The target is a glutaredoxin domain-containing protein with this sequence: MKAVVYSKDACPFCVKAINLLNEKNADIEIIKIGVDISKEDMVARIQEQAGVEVQTVPQIFLDEVYIGGFTDLDAYFDKEGALSIDLSDMTL

The starting antibody Fv, numbered sequentially along each of its VH and VL chains, is: VH: EVQLVQSGAEVKKPGASVKVSCKASGYTFTKYSIHWVRQAPGQGLEWIGGISLKYDATIYRRKFQGRVTMTADTSTSTVYMELSSLRSEDTAVYYCARFHYNYFDYWGQGTLVTVSS VL: DVQVTQSPSSLSASVGDRVTITCRSSQSFSYGGFGDRFSWYLHKPGKAPQLLIYEASTRASGVPDRFSGSGSGTDFTLTISSLQPEDFATYYCMQVGQILATFGQGTKVEIK

In silico complex, binder last:
Amino acid sequence: MKAVVYSKDACPFCVKAINLLNEKNADIEIIKIGVDISKEDMVARIQEQAGVEVQTVPQIFLDEVYIGGFTDLDAYFDKEGALSIDLSDMTL
Amino acid sequence: EVQLVQSGAEVKKPGASVKVSCKASGYTFTKYSIHWVRQAPGQGLEWIGGISLKYDATIYRRKFQGRVTMTADTSTSTVYMELSSLRSEDTAVYYCARFHYNYFDYWGQGTLVTVSS
Amino acid sequence: DVQVTQSPSSLSASVGDRVTITCRSSQSFSYGGFGDRFSWYLHKPGKAPQLLIYEASTRASGVPDRFSGSGSGTDFTLTISSLQPEDFATYYCMQVGQILATFGQGTKVEIK
């Protein structure tokens, strides 16, 4: 299973997503915002690929299928009781 | 049976703060997020934000960012919403609701908050 | 920002009537192994809102068969096949996006 993860530094949910994907033995490609791609180019690429206007990281593809953010990834593997929140700019 | 029980009605003056509680029972409290939705007189339902106990995270609608704080106490299975710098437009019934994937399956009974001079 | 347009704003109907309410979302949200992230609620004054339909067409537990949801992508419909006295209420649709939920403005169903 190949995973592509759009990520940035100091992103707790990006770390959680990568840890979860490692638990599932995924082959992970990380694309860093501000290093490998701009935020604007990530948004444009995901809009073209999945038809979704995204605003946050992480953003995750599994075998070229768009999954969403970390909470979507966790729900994808569990299918029970998950909140769909992407955290890079959220209060807590 | 899942229940969400909210605190009683509040009357506040403009500029004050209000803190509404939502006590959950009948399910594993930390497995689901709790969100807040309000309805002002003559208006529709308006989503305010939510708190995820599973992920220890909050999300707020931009309109409320900076005025709302959501917290939880796992020892009492209670979520709190605090809204500050109250205005007359904040007069509404405030509901807590349990979020499941992409919908609200259980709702609290509502808490009327009245903001008047 | 996700916008949700609900119509009509109100309608008058009699017991036994077929009622149709529509919503249009500015964006589609169907990914990650889930269907459309779109739901319908019933709300009566003095009571909590009640979930009717989730994922566009799935009836919530305990909701009568007369309620059905249809549509996909950005266009969604709630149908009440034979209106009952307890169905006079305000109905709301809701779209969930990545970081926010948006309700339609509501449809008040009143007795004729």

Every structure and effect described here is a prediction, and none rests on a measurement.

The first candidate carries VL Y31→M in CDR-L1, where the tyrosine lies against target V52, Y66, I67 and G68. The modelled interaction gets weaker, and the starting design remains the parent sequence, the one on which the next mutation is made. With methionine, the antibody cannot be placed reliably on the target. A broad, rigid ring probably covers this strand and the neighbouring valine better than a thin, flexible chain can.

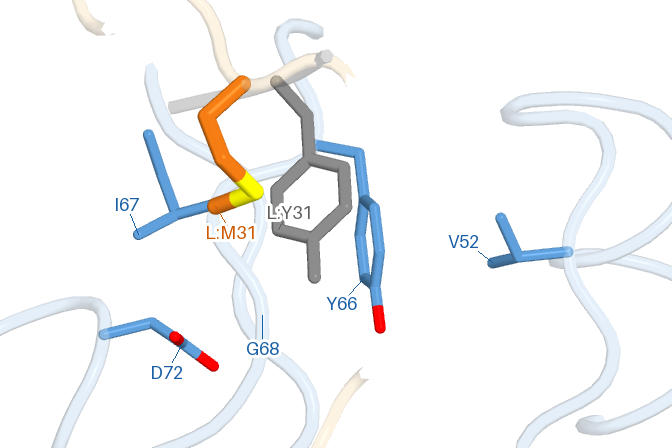
VL Y31→M beside target V52, Y66, I67, G68 and D72, with the old side chain in gray, the new one in orange and target residues in blue. Here and below, any dashes link polar atoms that lie close in one sampled model; only those that persist from model to model count as bonds in the text.

VH F99→I changes a CDR-H3 phenylalanine that has no consistent contact with the target. This strengthens the modelled interaction, and the candidate becomes the parent sequence. The isoleucine only grazes target L83 and I85, but contacts appear elsewhere: VH I59 meets target L87, VH Y101 hydrogen-bonds to target D72, and VL Q98 rests on target V54. A hydrogen bond from the VL G33 backbone to target K79 is lost. The smaller, branched side chain may help mainly by letting the surrounding loops settle against the target.

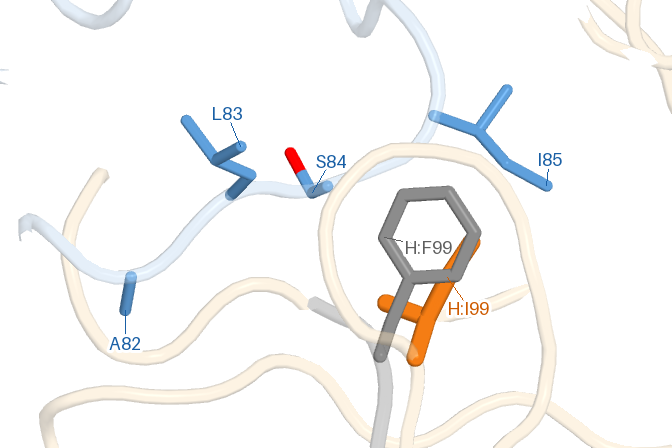
VH F99→I with target A82, L83, S84 and I85.

At the same position, VH I99→Y puts a phenol ring in place of the isoleucine that brushes target L83 and I85. The modelled interaction weakens, so isoleucine stays. The tyrosine finds no lasting contact, and the antibody shifts on the target. VH I59 leaves target L87, while VH Y101 trades its hydrogen bond to target D72 for one to D78. Both aromatic residues fare worse here than isoleucine, which suggests that a ring is too bulky or poorly shaped for the site.

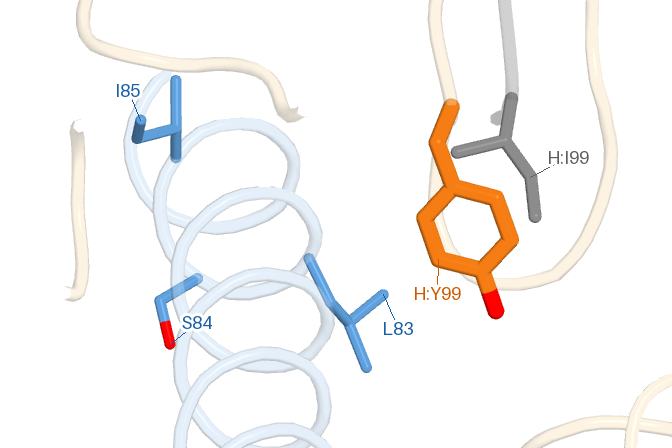
VH I99→Y with target L83, S84 and I85.

VL S30→N replaces a CDR-L1 serine that makes no regular contact with the target. The strength of the modelled interaction is essentially unchanged, and the parent sequence keeps serine. Asparagine does not engage the target either, so the exchange of one small polar group for another probably has little to act on.

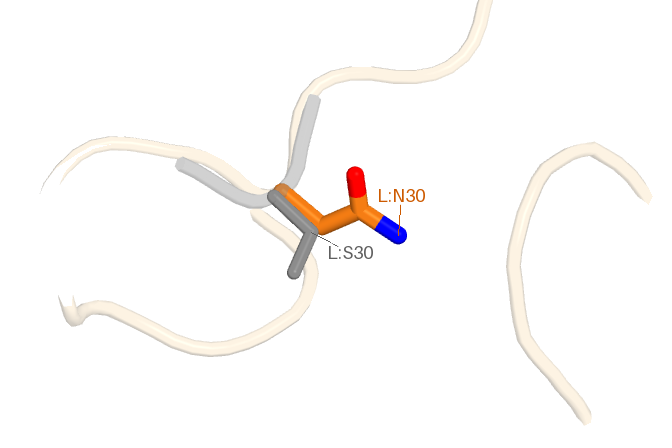
VL S30→N, with no target residue near enough to be drawn.

In CDR-L3, VL Q98→L alters a glutamine that lies against target V52 and V54 and hydrogen-bonds to target Q59 and Y66. The modelled interaction becomes much weaker, and the mutation is dropped. No dependable arrangement of the complex emerges. Leucine is close to glutamine in size and might suit the valines, but its side chain cannot form hydrogen bonds, so the missing amide is the likely cause.

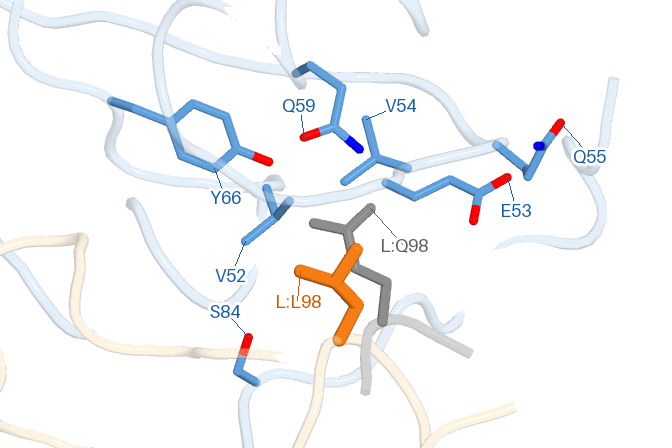
VL Q98→L with target residues including V52, V54, Q59 and Y66.

VL V96→W, also in CDR-L3, enlarges a side chain that sits against target I85. The result is a weaker modelled interaction, and valine is retained. Tryptophan still reaches I85, but VH Y101 loses its hydrogen bond to target D72 and VL I99 comes away from target Q55. The indole appears to offer little beyond the contact that valine already makes, while its bulk may disturb other parts of the interface.

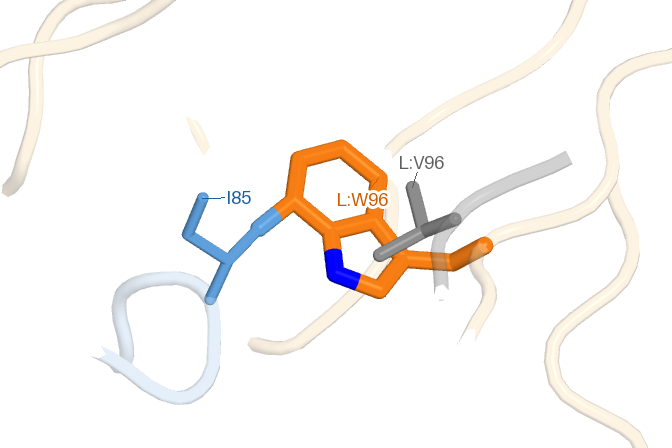
VL V96→W with target I85.

The next candidate, VH Y55→T, concerns CDR-H2. Here the tyrosine contacts target F13, F70, T71 and D74 and also forms a hydrogen bond with D74. The modelled interaction weakens sharply, leaving the parent sequence as it is. The threonine variant has no reliably predicted position on the target. Although threonine keeps a hydroxyl, it is probably too short to reach the aspartate in the same way, and it has no ring to spread over the helix and nearby aromatic surface.

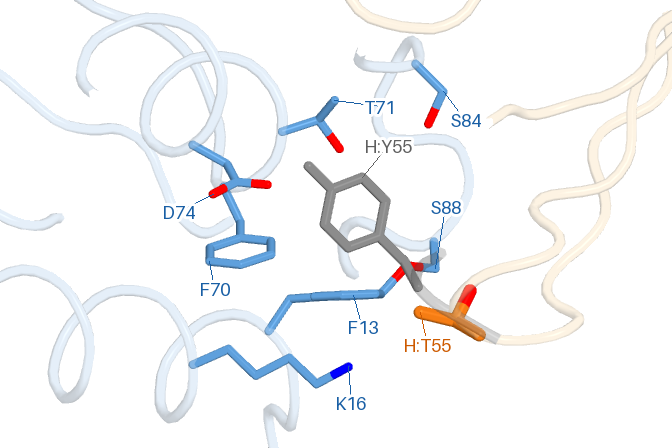
VH Y55→T with target residues including F13, F70, T71 and D74.

VL Q98→S shortens the side chain that touches target V52 and V54 and bonds to Q59 and Y66. The modelled interaction gets weaker, and glutamine is kept. Serine makes only glancing contact with target E53 and V54, and the hydrogen bonds disappear. VL I99 also loses target Q55, although VH K31 gains contact with target L83. Polarity alone seems insufficient without the length to reach the partners.

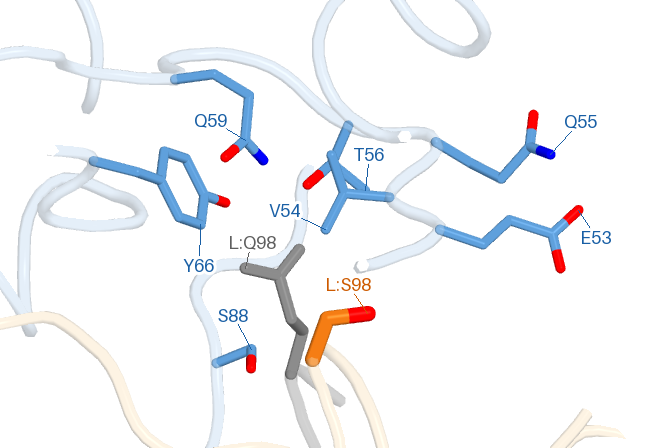
VL Q98→S with target residues including E53, V54, Q55, Q59 and Y66.

VL Q27→H exchanges a CDR-L1 glutamine that hydrogen-bonds to target E53. With histidine the modelled interaction is weaker, so the mutation is not carried forward. The new residue also hydrogen-bonds to E53, and the contacts do not explain the difference.

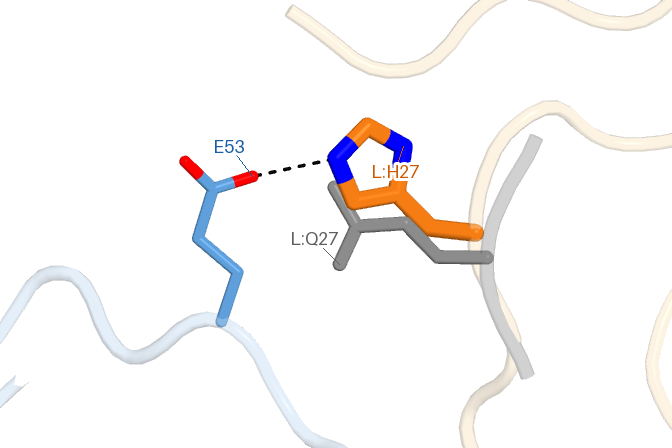
VL Q27→H with target E53.

VL Q98→D substitutes a shorter, negatively charged side chain for the amide that bonds to target Q59 and Y66 alongside V52 and V54. A large weakening of the modelled interaction follows, and the parent sequence is unchanged. Aspartate keeps contact with V54 but makes neither hydrogen bond. VL I99 loses target Q55, and a new contact between VH A57 and target F13 does not compensate. Short reach is a likely problem, and a negative charge near target E53 may explain why aspartate costs more than serine.

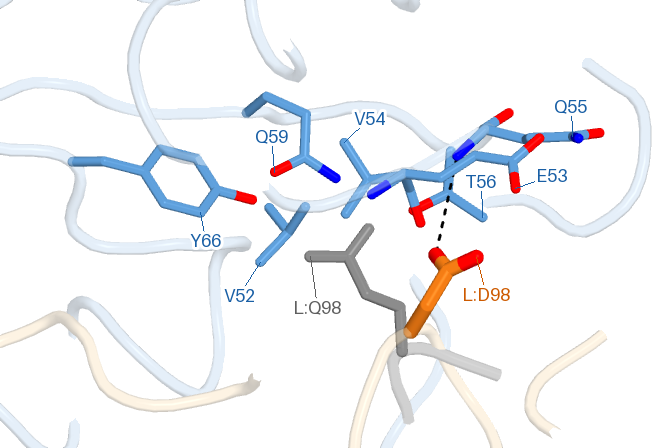
VL Q98→D with target residues including E53, V54, Q59 and Y66.

VL L100→S puts a small polar residue in place of a CDR-L3 leucine that only skims target I85. The modelled interaction gets stronger, and this mutation joins VH F99→I in the parent sequence. Serine has no persistent contact with the target, so direct contacts do not account for the gain. Removing a bulky, little-used hydrophobic group may let the loop sit more comfortably.

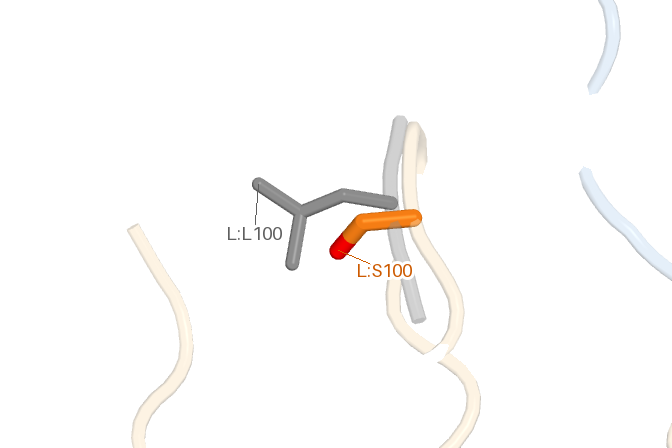
VL L100→S, with no target residue close enough to appear.

On this parent sequence, VL Q98→S is tried again. The glutamine now rests on target V54 and hydrogen-bonds to the Q55 backbone as well as to Q59 and Y66. Once more the modelled interaction weakens, and glutamine stays. Serine forms a backbone-to-backbone hydrogen bond with target D86 but loses the glutamine's contacts, and VL I99 again parts from target Q55. A main-chain bond apparently cannot replace what the amide supplies.

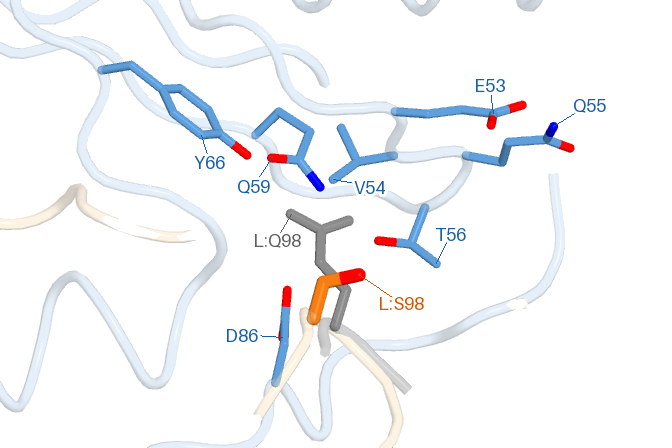
VL Q98→S with target residues including V54, Q55, Q59, Y66 and D86.

VH K31→R swaps one positive residue for another in CDR-H1, where the lysine lies against target G81. The modelled interaction holds about level, and the parent sequence keeps lysine. Arginine forms salt bridges with target D78 and E80, presses against E80 and hydrogen-bonds to its backbone. These additions bring no clear benefit, perhaps because pairing charges on a loop only just repays the cost of displacing water and restricting motion.

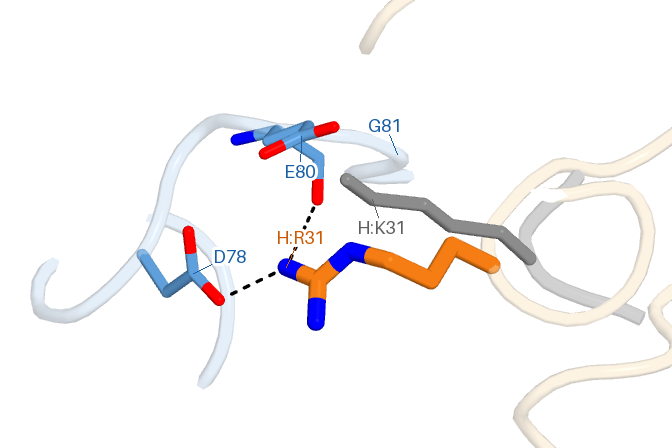
VH K31→R with target D78, E80 and G81.

VL G33→Y adds a large side chain to CDR-L1 at a glycine that scarcely reaches target K79. The modelled interaction grows stronger, and the mutation enters the parent sequence. The tyrosine lies against target I67 and Y76, and its backbone hydrogen-bonds to that of target Y66. VH Y101 gains packing against target D72 and L83, and VL F34 exchanges contact with target K79 for D72, while VL R37 loses its salt bridge to D72. The ring probably covers a hydrophobic patch between strand and helix, which together with the backbone bond may outweigh the lost charge pair.

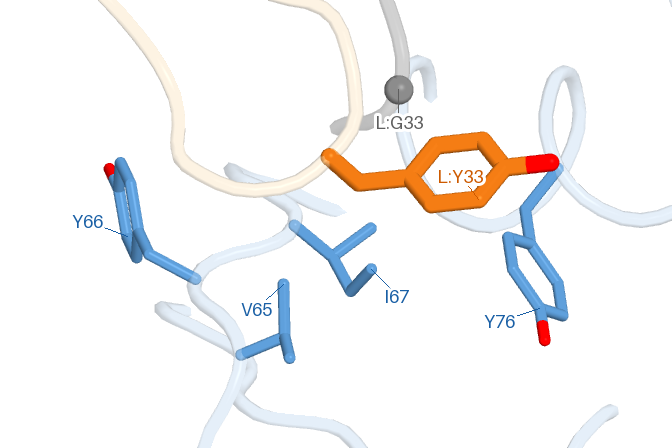
VL G33→Y with target V65, Y66, I67 and Y76.

VL Q98→W brings an indole to the position where glutamine touches target V54, hydrogen-bonds to Q59, Y66 and the Q55 backbone, and now pairs its own backbone with that of D86. The modelled interaction is far weaker, and the candidate is set aside. Tryptophan lies against target V54, Q55 and Q59 and bonds to the E53 backbone, but the glutamine's hydrogen bonds are gone. VL F29 loses target V52, and VL G32 loses its backbone bond to target Y66. VH Y55 trades packing on target D74 for F13, and the salt bridge from VL R37 to target D72 returns. The large ring seems both to miss the amide's partners and to unsettle CDR-L1.

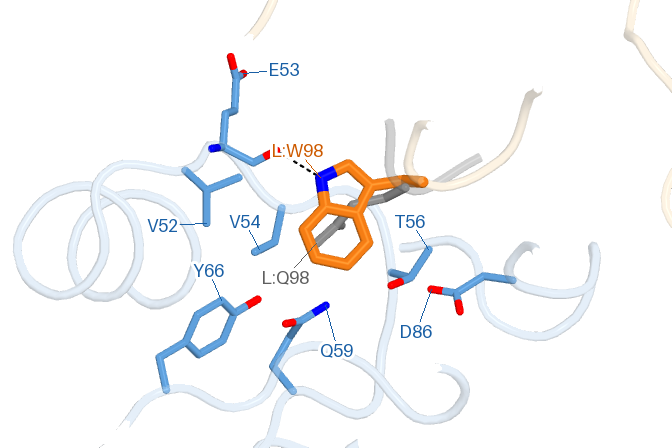
VL Q98→W with target residues including E53, V54, Q59, Y66 and D86.

VH S33→F enlarges a CDR-H1 serine that has only marginal contact with target L83. This weakens the modelled interaction, so serine remains. Phenylalanine does settle against L83, and VL R37 regains its salt bridge with target D72. These contacts leave the loss unexplained, although crowding by the ring is one possibility.

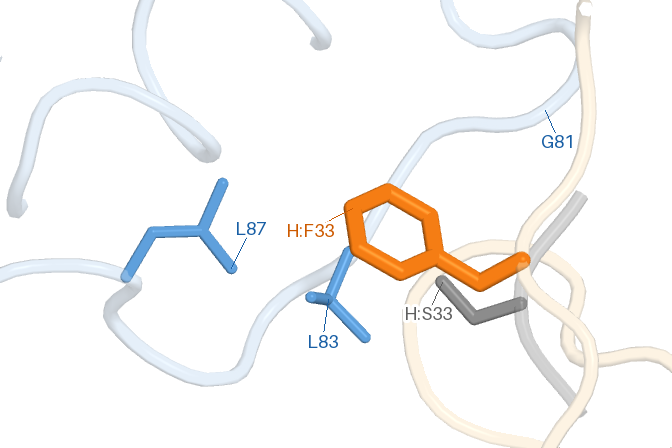
VH S33→F with target G81, L83 and L87.

The best design of the series carries VH F99→I + VL G33→Y + VL L100→S, and its modelled interaction is much stronger than that of the starting design. Its sequence is: VH: EVQLVQSGAEVKKPGASVKVSCKASGYTFTKYSIHWVRQAPGQGLEWIGGISLKYDATIYRRKFQGRVTMTADTSTSTVYMELSSLRSEDTAVYYCARIHYNYFDYWGQGTLVTVSS VL: DVQVTQSPSSLSASVGDRVTITCRSSQSFSYGYFGDRFSWYLHKPGKAPQLLIYEASTRASGVPDRFSGSGSGTDFTLTISSLQPEDFATYYCMQVGQISATFGQGTKVEIK

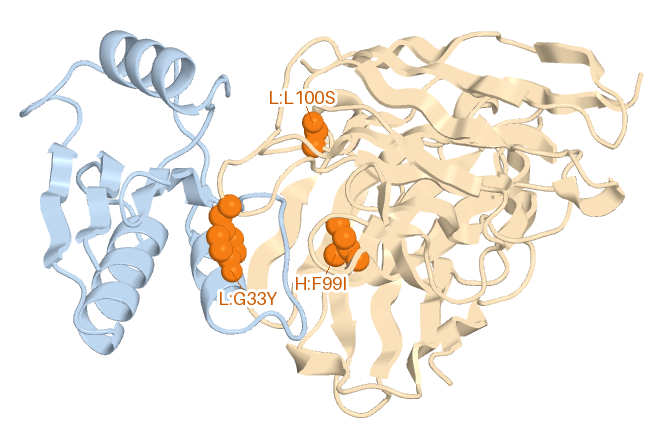
The whole final complex, with the target in pale blue, the antibody in pale orange and the side chains that differ from the start as orange spheres.

Against this target, the predictions favor a binder that combines aromatic packing with well-placed hydrogen bonds. The clearest preferences are glutamine at VL 98, whose neutral amide reaches target Q59 and Y66, and tyrosine at VH 55, which covers target F70 and T71 and bonds to D74. Tyrosines are also favored at VL 31 and VL 33, along the target strand from Y66 to G68 and beside V52 and Y76, and glutamine is preferred to histidine at VL 27. In the final model, VH Y101 links target D72 to the loop from A82 to S84, and VH K54 pairs with target D74, though neither antibody position is tested by mutation.

Near target L83 and I85, the predictions favor compact side chains: isoleucine at VH 99, valine at VL 96, and serine at VH 33 and VL 100. They argue against aromatic rings at the first three of these positions, against giving up the rings at VH 55 and VL 31, and against a shorter, acidic, nonpolar or bulkier residue at VL 98. Extra salt bridges alone give no reason to expect a stronger interaction.